Researcher: The target is subunit H of an archaeal DNA-directed RNA polymerase. The site mixes hydrophobic helix residues with tyrosine-rich strands and charged side chains, so an antibody has to cover greasy surface while finding partners for the polar groups it buries.

The target sequence is: MPDGGKIDVSLNNLVPKHEVISKSEEDKLLEAIGIRKQQLPKLKVTDPQCKLLGAKIGDVVKISRTDMGPNYYYRRVVK

The starting antibody Fv is: VH: EVQLQQSGPELVKPGASVKISCKASGYTFTNNGINWVKQSHGKSLEWIGNINPEIGNTSYNQKFKGKATLTVDKSSTTAYMELRSLTSEDSAVYYCTRLNAELPGMDYWGQGTTLTVSS VL: DIVMTQSHKFMSTSVGDRVSITCKASQDVSIYLAWYQQKPGQSPKLLIYSASNRYTGVPDRFTGSGSGTDFTFTISSVQAEDLAVYYCQQLYGLPLTFGGGTKLEIK

The predicted pose of the binder on its target:
């Protein structure tokens, strides 16, 4: 039984995919969009998705919805 | 509802300066960059630069350094672009636009300000 | 500067046809590519972000694909109201740059 490394295909439509982006991708993104990381919408470190990813305060998380086609958005992990 | 309302059309003489305003409403002004875009008649879109409304930092396309100056007033949620030393080459429609950091993408645009520089 | 090239300035089509507009970047821009529609007399409107994501309220007939340097915008069944100029834009690096635009004409 998968314990956290595999997502059931039937659940993908209801639960957005989350991933921590690399620091180099984060730097490119922030430079291009012209804001500081602190201005991104927030995602609490206590959020279950942060626990699944092992995300830390200060990480930027890319969130993907697949139920209506791909929709990506970025949030900053905070306390 | 997110809205960017720009100041009205300008007719000016060469050598003058103009300051175009962009009033933002319907969202938290300091969360997203304000970008300015030039559209010359019958031509493509050119990015002029951006400003971070929270801290006032700017980035400029090298082509517009010395021509454009971007500022914000947080208390009125208004962005400004000043264009100086105007020539006929500056005649265009100018847009302010919000760059939505979550996407990213320019998801709301002002209605445009037509600038005509003529003798 | 990253040059965005749309090889066709004009494309002519009929209602109900499938049309694809291409955009090529002069260097790898990953997925940081948006598509805009500008109807006559209007401001640009965002249709596609991150190469393939439809913006809120955008009809299903509009799709985007590609990554890196080669991108395609497709209208699966053209409608009369799709008369517009379509622009790609990279958001990978400064200065942000747009393609030259492709004007879609409806016969």
């Amino acid at each position: 039984m998968p314990d956290g490394g595999k997502i059931d295909v039937s659940l993908n439509n209801l639960v957005p995919k989350h991933e921590v982006i690399s620091k180099s991708e984060e730097d490119k993104l922030l430079e291009a969009i012209g804001i500081r990381k602190q201005q991104l919408p927030k995602l609490k470190v206590t959020d279950p998705q942060c626990k699944l990813l092992g995300a830390k305060i200060g990480d930027v998380v890319k969130i993907s919805r697949t139920d209506m086609g791909p929709n990506y958005y970025y949030r900053r992990v905070v306390k | 509802e997110v809205q960017l309302q720009q100041s009205g059309p300008e007719l000016v003489k060469p050598g003058a300066s103009v300051k175009i305003s962009c009033k933002a409403s319907g969202y938290t002004f300091t969360n997203n960059g304000i970008n300015w875009v030039k559209q010359s008649h019958g031509k493509s879109l050119e990015w002029i630069g951006n400003i971070n409304p929270e801290i006032g930092n700017t980035s400029y396309n090298q082509k517009f350094k010395g021509k454009a100056t971007l500022t914000v007033d947080k208390s009125s949620t208004t962005a400004y672009m000043e264009l100086r030393s105007l020539t006929s080459e500056d005649s265009a429609v100018y847009y302010c636009t919000r760059l939505n950091a979550e996407l990213p993408g320019m998801d709301y645009w002002g209605q445009g300000t037509t600038l005509t520089v003529s003798s | 500067d990253i040059v965005m090239t749309q090889s066709h300035k004009f494309m002519s089509t009929s209602v109900g046809d499938r049309v694809s507009i291409t955009c090529k970047a002069s260097q790898d821009v990953s997925i940081y590519l948006a598509w805009y529609q500008q109807k006559p007399g209007q401001s640009p409107k965002l249709l596609i972000y991150s190469a393939s994501n439809r913006y809120t309220g955008v009809p299903d007939r509009f799709t985007g694909s590609g990554s890196g340097t080669d991108f395609t915008f497709t209208i699966s069944s053209v409608q009369a109201e799709d008369l517009a100029v379509y622009y790609c834009q990279q958001l990978y690096g400064l200065p942000l740059t747009f393609g030259g635009g492709t004007k879609l004409e409806i016969k």

Modeller: All structures and binding effects here are computed, with none measured. Numbering runs sequentially along each chain, and each variant is compared with the parent sequence, the best design up to that point.

Researcher: What does VH E54Y do in CDR-H2?

Modeller: It is predicted to diminish binding sharply. E54 forms a salt bridge with target R36 and hydrogen-bonds to target Q39. Tyrosine is bulkier and cannot supply the charge, a plausible cause, though the variant has no reliable modelled pose to inspect.

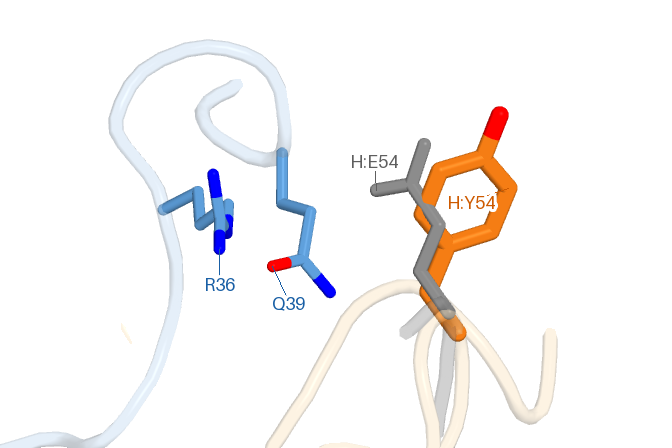
VH E54Y beside target R36 and Q39, with the old side chain gray, the new one orange and target residues blue. In every panel, a dashed line is a polar contact in that particular model; the text goes by what most predictions agree on, which may be fewer bonds.

Researcher: And VH P104I with VL N53G?

Modeller: Predicted binding is improved, and both edits enter the parent sequence. In CDR-H3, isoleucine keeps proline's contacts with the target's helical L29 and I33 and also reaches Y74 on a strand. In CDR-L2, glycine gives up most of asparagine's contact with target P70, N71 and Y72. Fuller hydrophobic packing or a freer backbone could explain the gain.

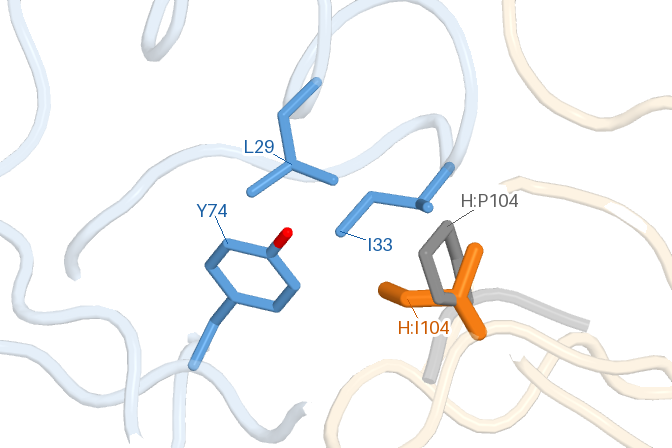
VH P104I with target L29, I33 and Y74.

Researcher: How about VH E54T with the framework edit VL Y49G?

Modeller: Predicted affinity decreases. The antibody adopts another pose, where T54 merely grazes target V20 and the links to R36 and Q39 are gone. G49 loses tyrosine's light touch on target N71 to Y73. Either edit could cause the shift.

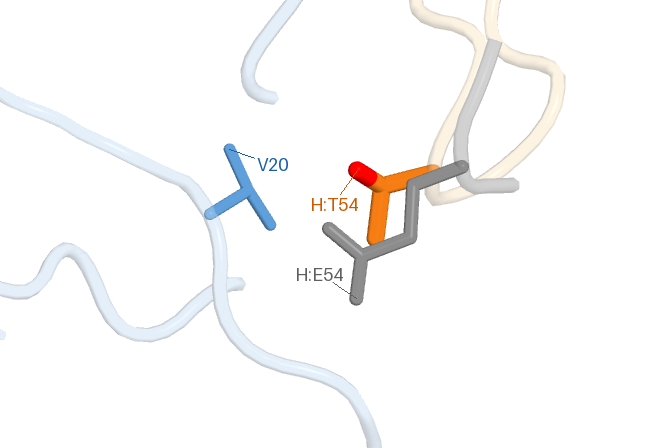
VH E54T near target V20, with the old binder laid onto the new pose.

Researcher: What about VH N31T with VL Y92D?

Modeller: The pair is predicted to diminish binding. VH position 31, in CDR-H1, skims target I35 and Q39 either way. In CDR-L3, aspartate replaces ring packing against target K28 with a salt bridge. An exposed ion pair may be worth less than covering lysine's hydrocarbon stem, but N31T could also contribute.

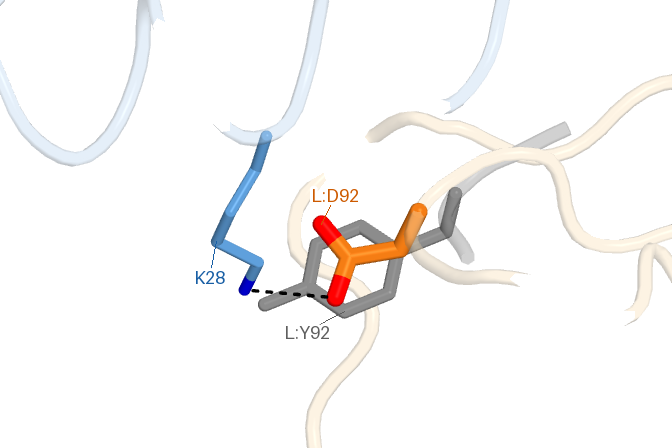
VL Y92D with target K28.

Researcher: Next door, VL L91P?

Modeller: Predicted binding is essentially unchanged, so the parent sequence stays. Leucine only brushes target A32, and proline brushes A32 and I33. Some new packing appears elsewhere without a clear benefit.

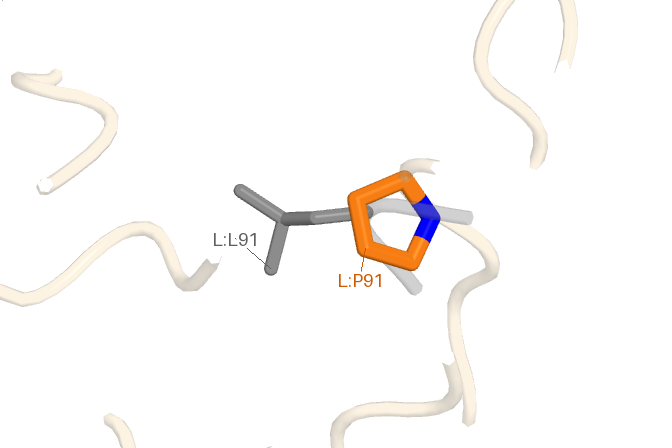
VL L91P, with no target residue close enough to be drawn.

Researcher: What happens with VH L99D and VL L94D?

Modeller: Predicted affinity decreases steeply, and no dependable pose emerges. Both CDR3 leucines rest on the target helix, VH L99 against I33 and VL L94 against E31 and A32. Burying carboxylates there is probably costly, especially beside the acidic E31.

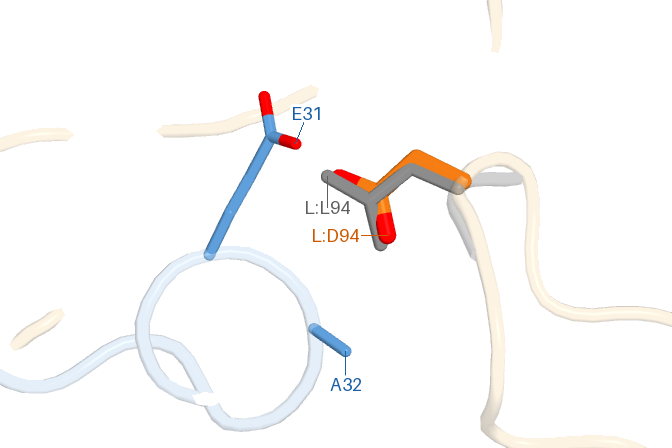
VL L94D laid onto the earlier design's pose, with target E31 and A32.

Researcher: And VL Y92W?

Modeller: Predicted affinity holds about level, and the edit is not kept. Tryptophan lies against target K28 as tyrosine does, suggesting that either ring serves.

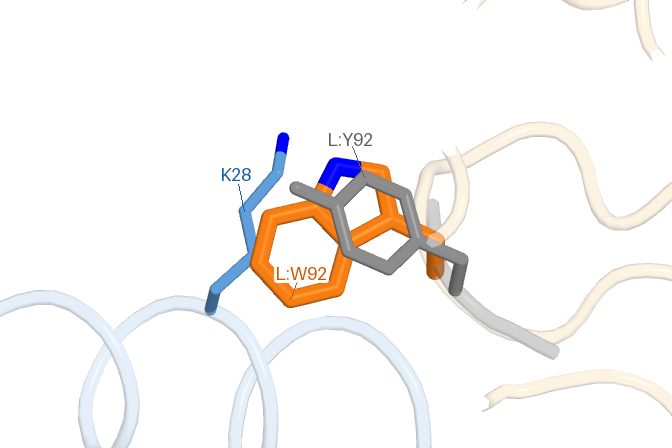
VL Y92W with target K28.

Researcher: What of VH E54H with VL I31V?

Modeller: Predicted binding is greatly reduced, with no trustworthy pose. Histidine removes the negative charge facing target R36, while valine shortens a CDR-L1 side chain that touches target Y72. Given E54Y, I suspect the histidine, though this pair cannot separate them.

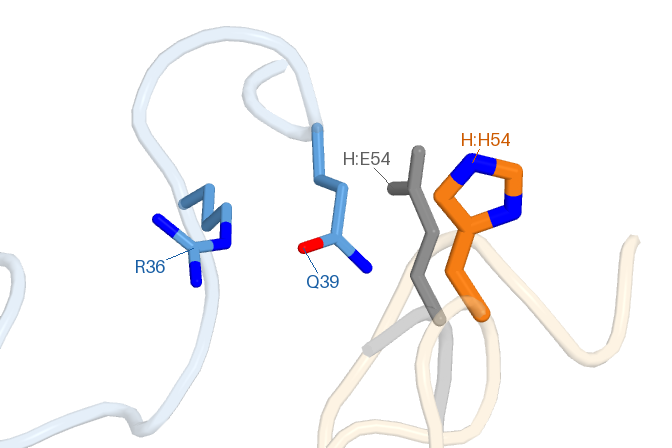
VH E54H with target R36 and Q39.

Researcher: How does VH E102D fare in CDR-H3?

Modeller: Predicted affinity decreases. Glutamate contacts target P41 and Y73, pairs with R75 and makes a backbone hydrogen bond with Y74. Aspartate keeps Y73 and the salt bridge but loses P41 and the backbone bond. The shorter side chain seemingly cannot reach R75 while leaving the loop seated.

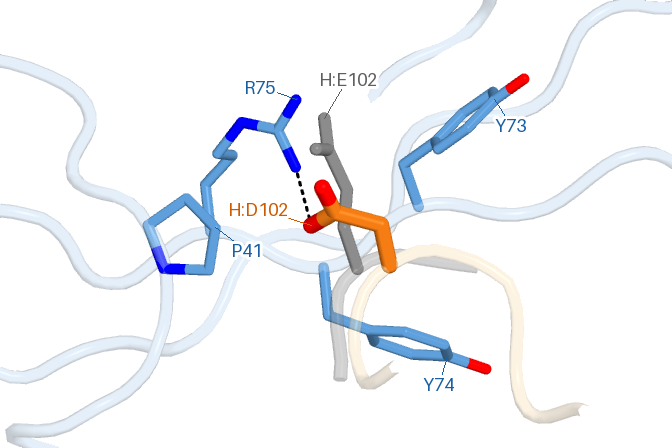
VH E102D with target P41, Y73, Y74 and R75.

Researcher: And VH L99F with VL S52R?

Modeller: They are predicted to diminish binding severely, leaving the pose uncertain. In the parent sequence, L99 sits against target I33, and S52 in CDR-L2 hydrogen-bonds to the backbone of target P70. Both replacements are larger, so crowding at either spot is plausible.

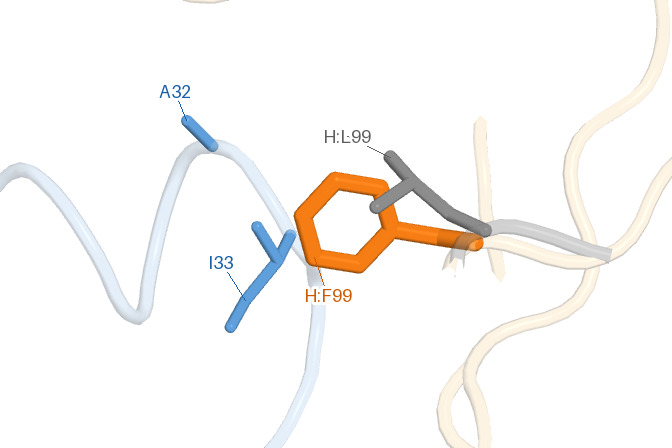
VH L99F laid onto the earlier design's pose, with target A32 and I33.

Researcher: What about VH I104Y with VL S52M?

Modeller: Predicted binding is reduced. Tyrosine touches the same target L29, I33 and Y74 as isoleucine, while methionine trades serine's hydrogen bond for packing on target P70. Other contacts with target A32, Y73 and Y74 disappear, suggesting that the extra bulk disturbs the fit.

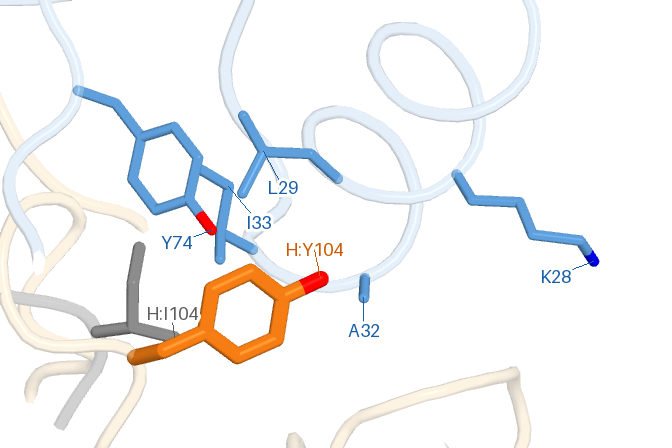
VH I104Y with target K28, L29, A32, I33 and Y74.

Researcher: Suppose VH I55K is combined with VH I104P?

Modeller: Predicted affinity decreases. I55 in CDR-H2 lies against target R36, whereas lysine hardly meets it and brings a like charge. Restoring proline at 104 forfeits the contact with target Y74. Both could matter.

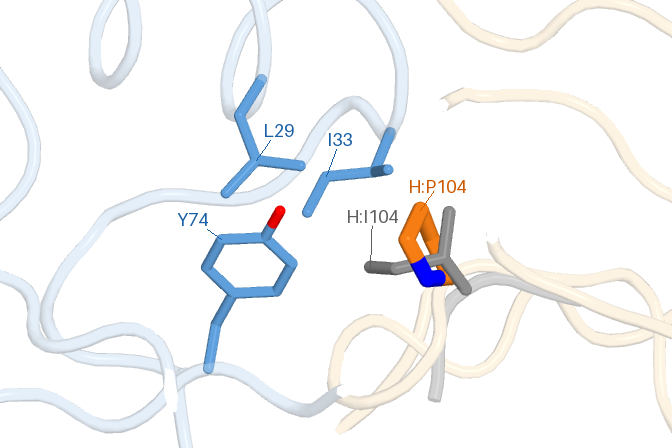
VH I104P with target L29, I33 and Y74.

Researcher: And VH N32V with VH E102Q?

Modeller: This variant is predicted to diminish binding. Position 32 in CDR-H1 remains marginal to target I35. Glutamine preserves glutamate's packing and backbone bond but loses the salt bridge to target R75. Taken with E102D, that suggests both length and charge matter, although N32V is not ruled out.

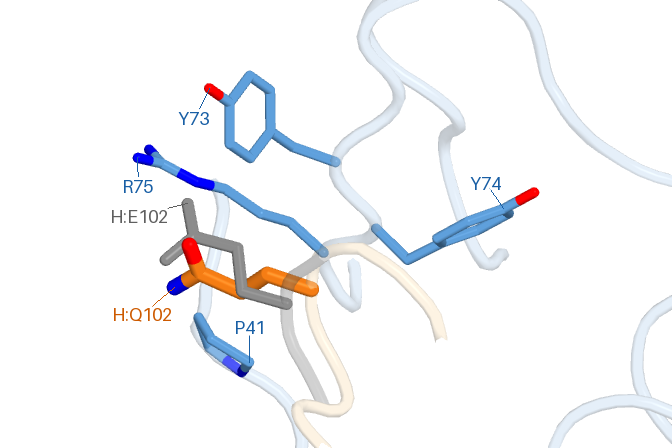
VH E102Q with target P41, Y73, Y74 and R75.

Researcher: What does VL I31T do?

Modeller: Predicted binding is about the same, and isoleucine stays. Threonine lets go of target Y72 and only grazes K62, so isoleucine's packing appears to contribute little.

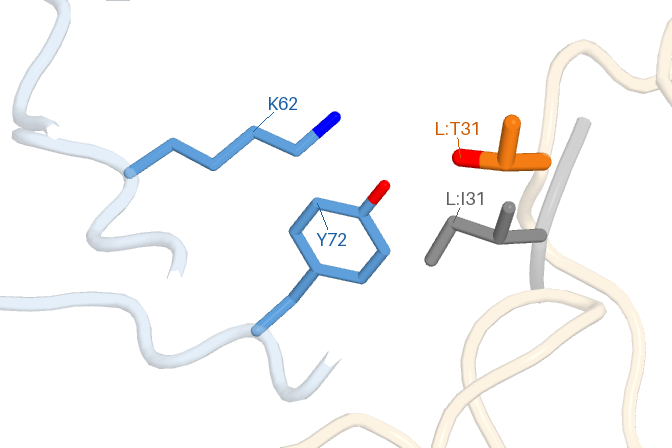
VL I31T with target K62 and Y72.

Researcher: How about VH G33A with VL Y49I?

Modeller: Predicted affinity increases, and both are carried forward. Alanine's methyl group in CDR-H1 settles against G34 in a target loop, and VL I49 packs against target N71, where each predecessor makes only glancing contact. VL G53 also gains a backbone hydrogen bond with target P70. A closer fit is the likely reason, but neither edit can be credited alone.

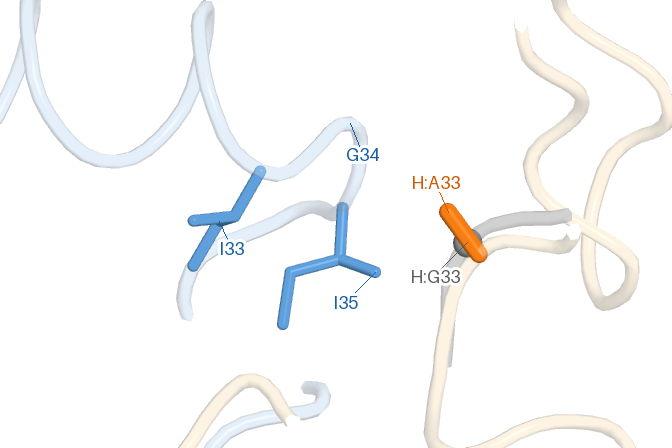
VH G33A with target I33, G34 and I35.

Researcher: And VL I31H?

Modeller: It is predicted to boost binding and joins the parent sequence. Histidine retains the contact with target Y72 and adds a hydrogen bond to Y74, while VL S50 gains one to the Y72 backbone. A ring that both packs and hydrogen-bonds seems to suit these tyrosines better than isoleucine or threonine.

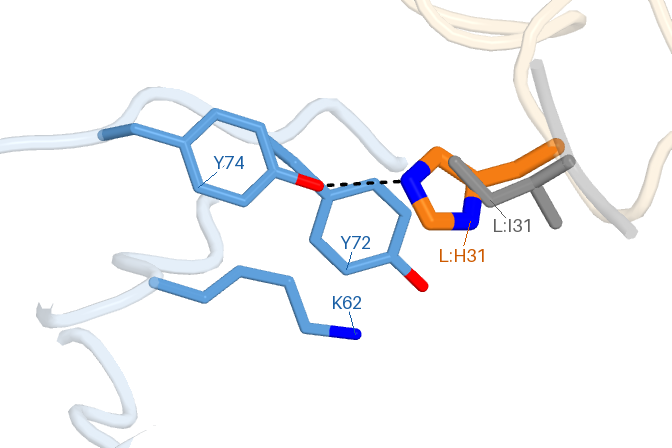
VL I31H with target K62, Y72 and Y74.

Researcher: Which design comes out best overall?

Modeller: The one carrying VH G33A and P104I with VL I31H, Y49I and N53G. Its predicted binding is greatly improved over the start, though its modelled interface is only moderately certain.

Its sequence is: VH: EVQLQQSGPELVKPGASVKISCKASGYTFTNNAINWVKQSHGKSLEWIGNINPEIGNTSYNQKFKGKATLTVDKSSTTAYMELRSLTSEDSAVYYCTRLNAELIGMDYWGQGTTLTVSS VL: DIVMTQSHKFMSTSVGDRVSITCKASQDVSHYLAWYQQKPGQSPKLLIISASGRYTGVPDRFTGSGSGTDFTFTISSVQAEDLAVYYCQQLYGLPLTFGGGTKLEIK

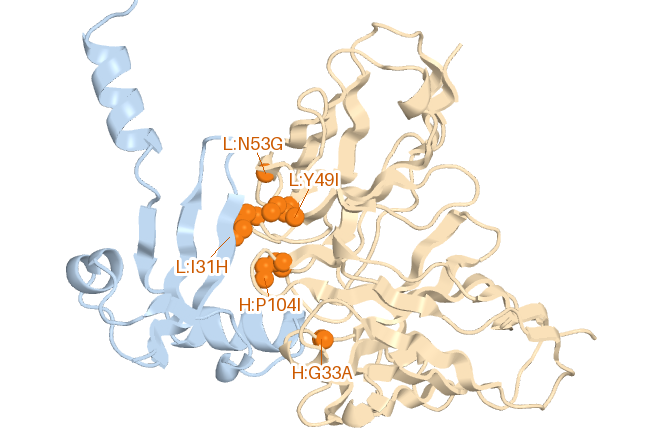
The whole final complex, with the target pale blue, the binder pale orange and side chains that differ from the start as orange spheres.

Researcher: So what does this target want from a binder?

Modeller: The predictions favor glutamates at VH 54 and 102, facing target R36 and R75, with a hydrophobic VH I55 alongside R36. Over the target helix they favor aliphatic side chains at VH 99, VH 104 and VL 94, and an aromatic ring at VL 92 against K28. Along target P70 to Y74, they favor histidine at VL 31, isoleucine at VL 49 and small CDR-L2 residues that hydrogen-bond to the backbone. Alanine at VH 33 fits against target G34.

They argue against replacing either glutamate, even with aspartate at VH 102. They also disfavor acids over the helix, a positive charge beside R36, and extra bulk at VH 99, VH 104 or VL 52, though those warnings rest on paired edits.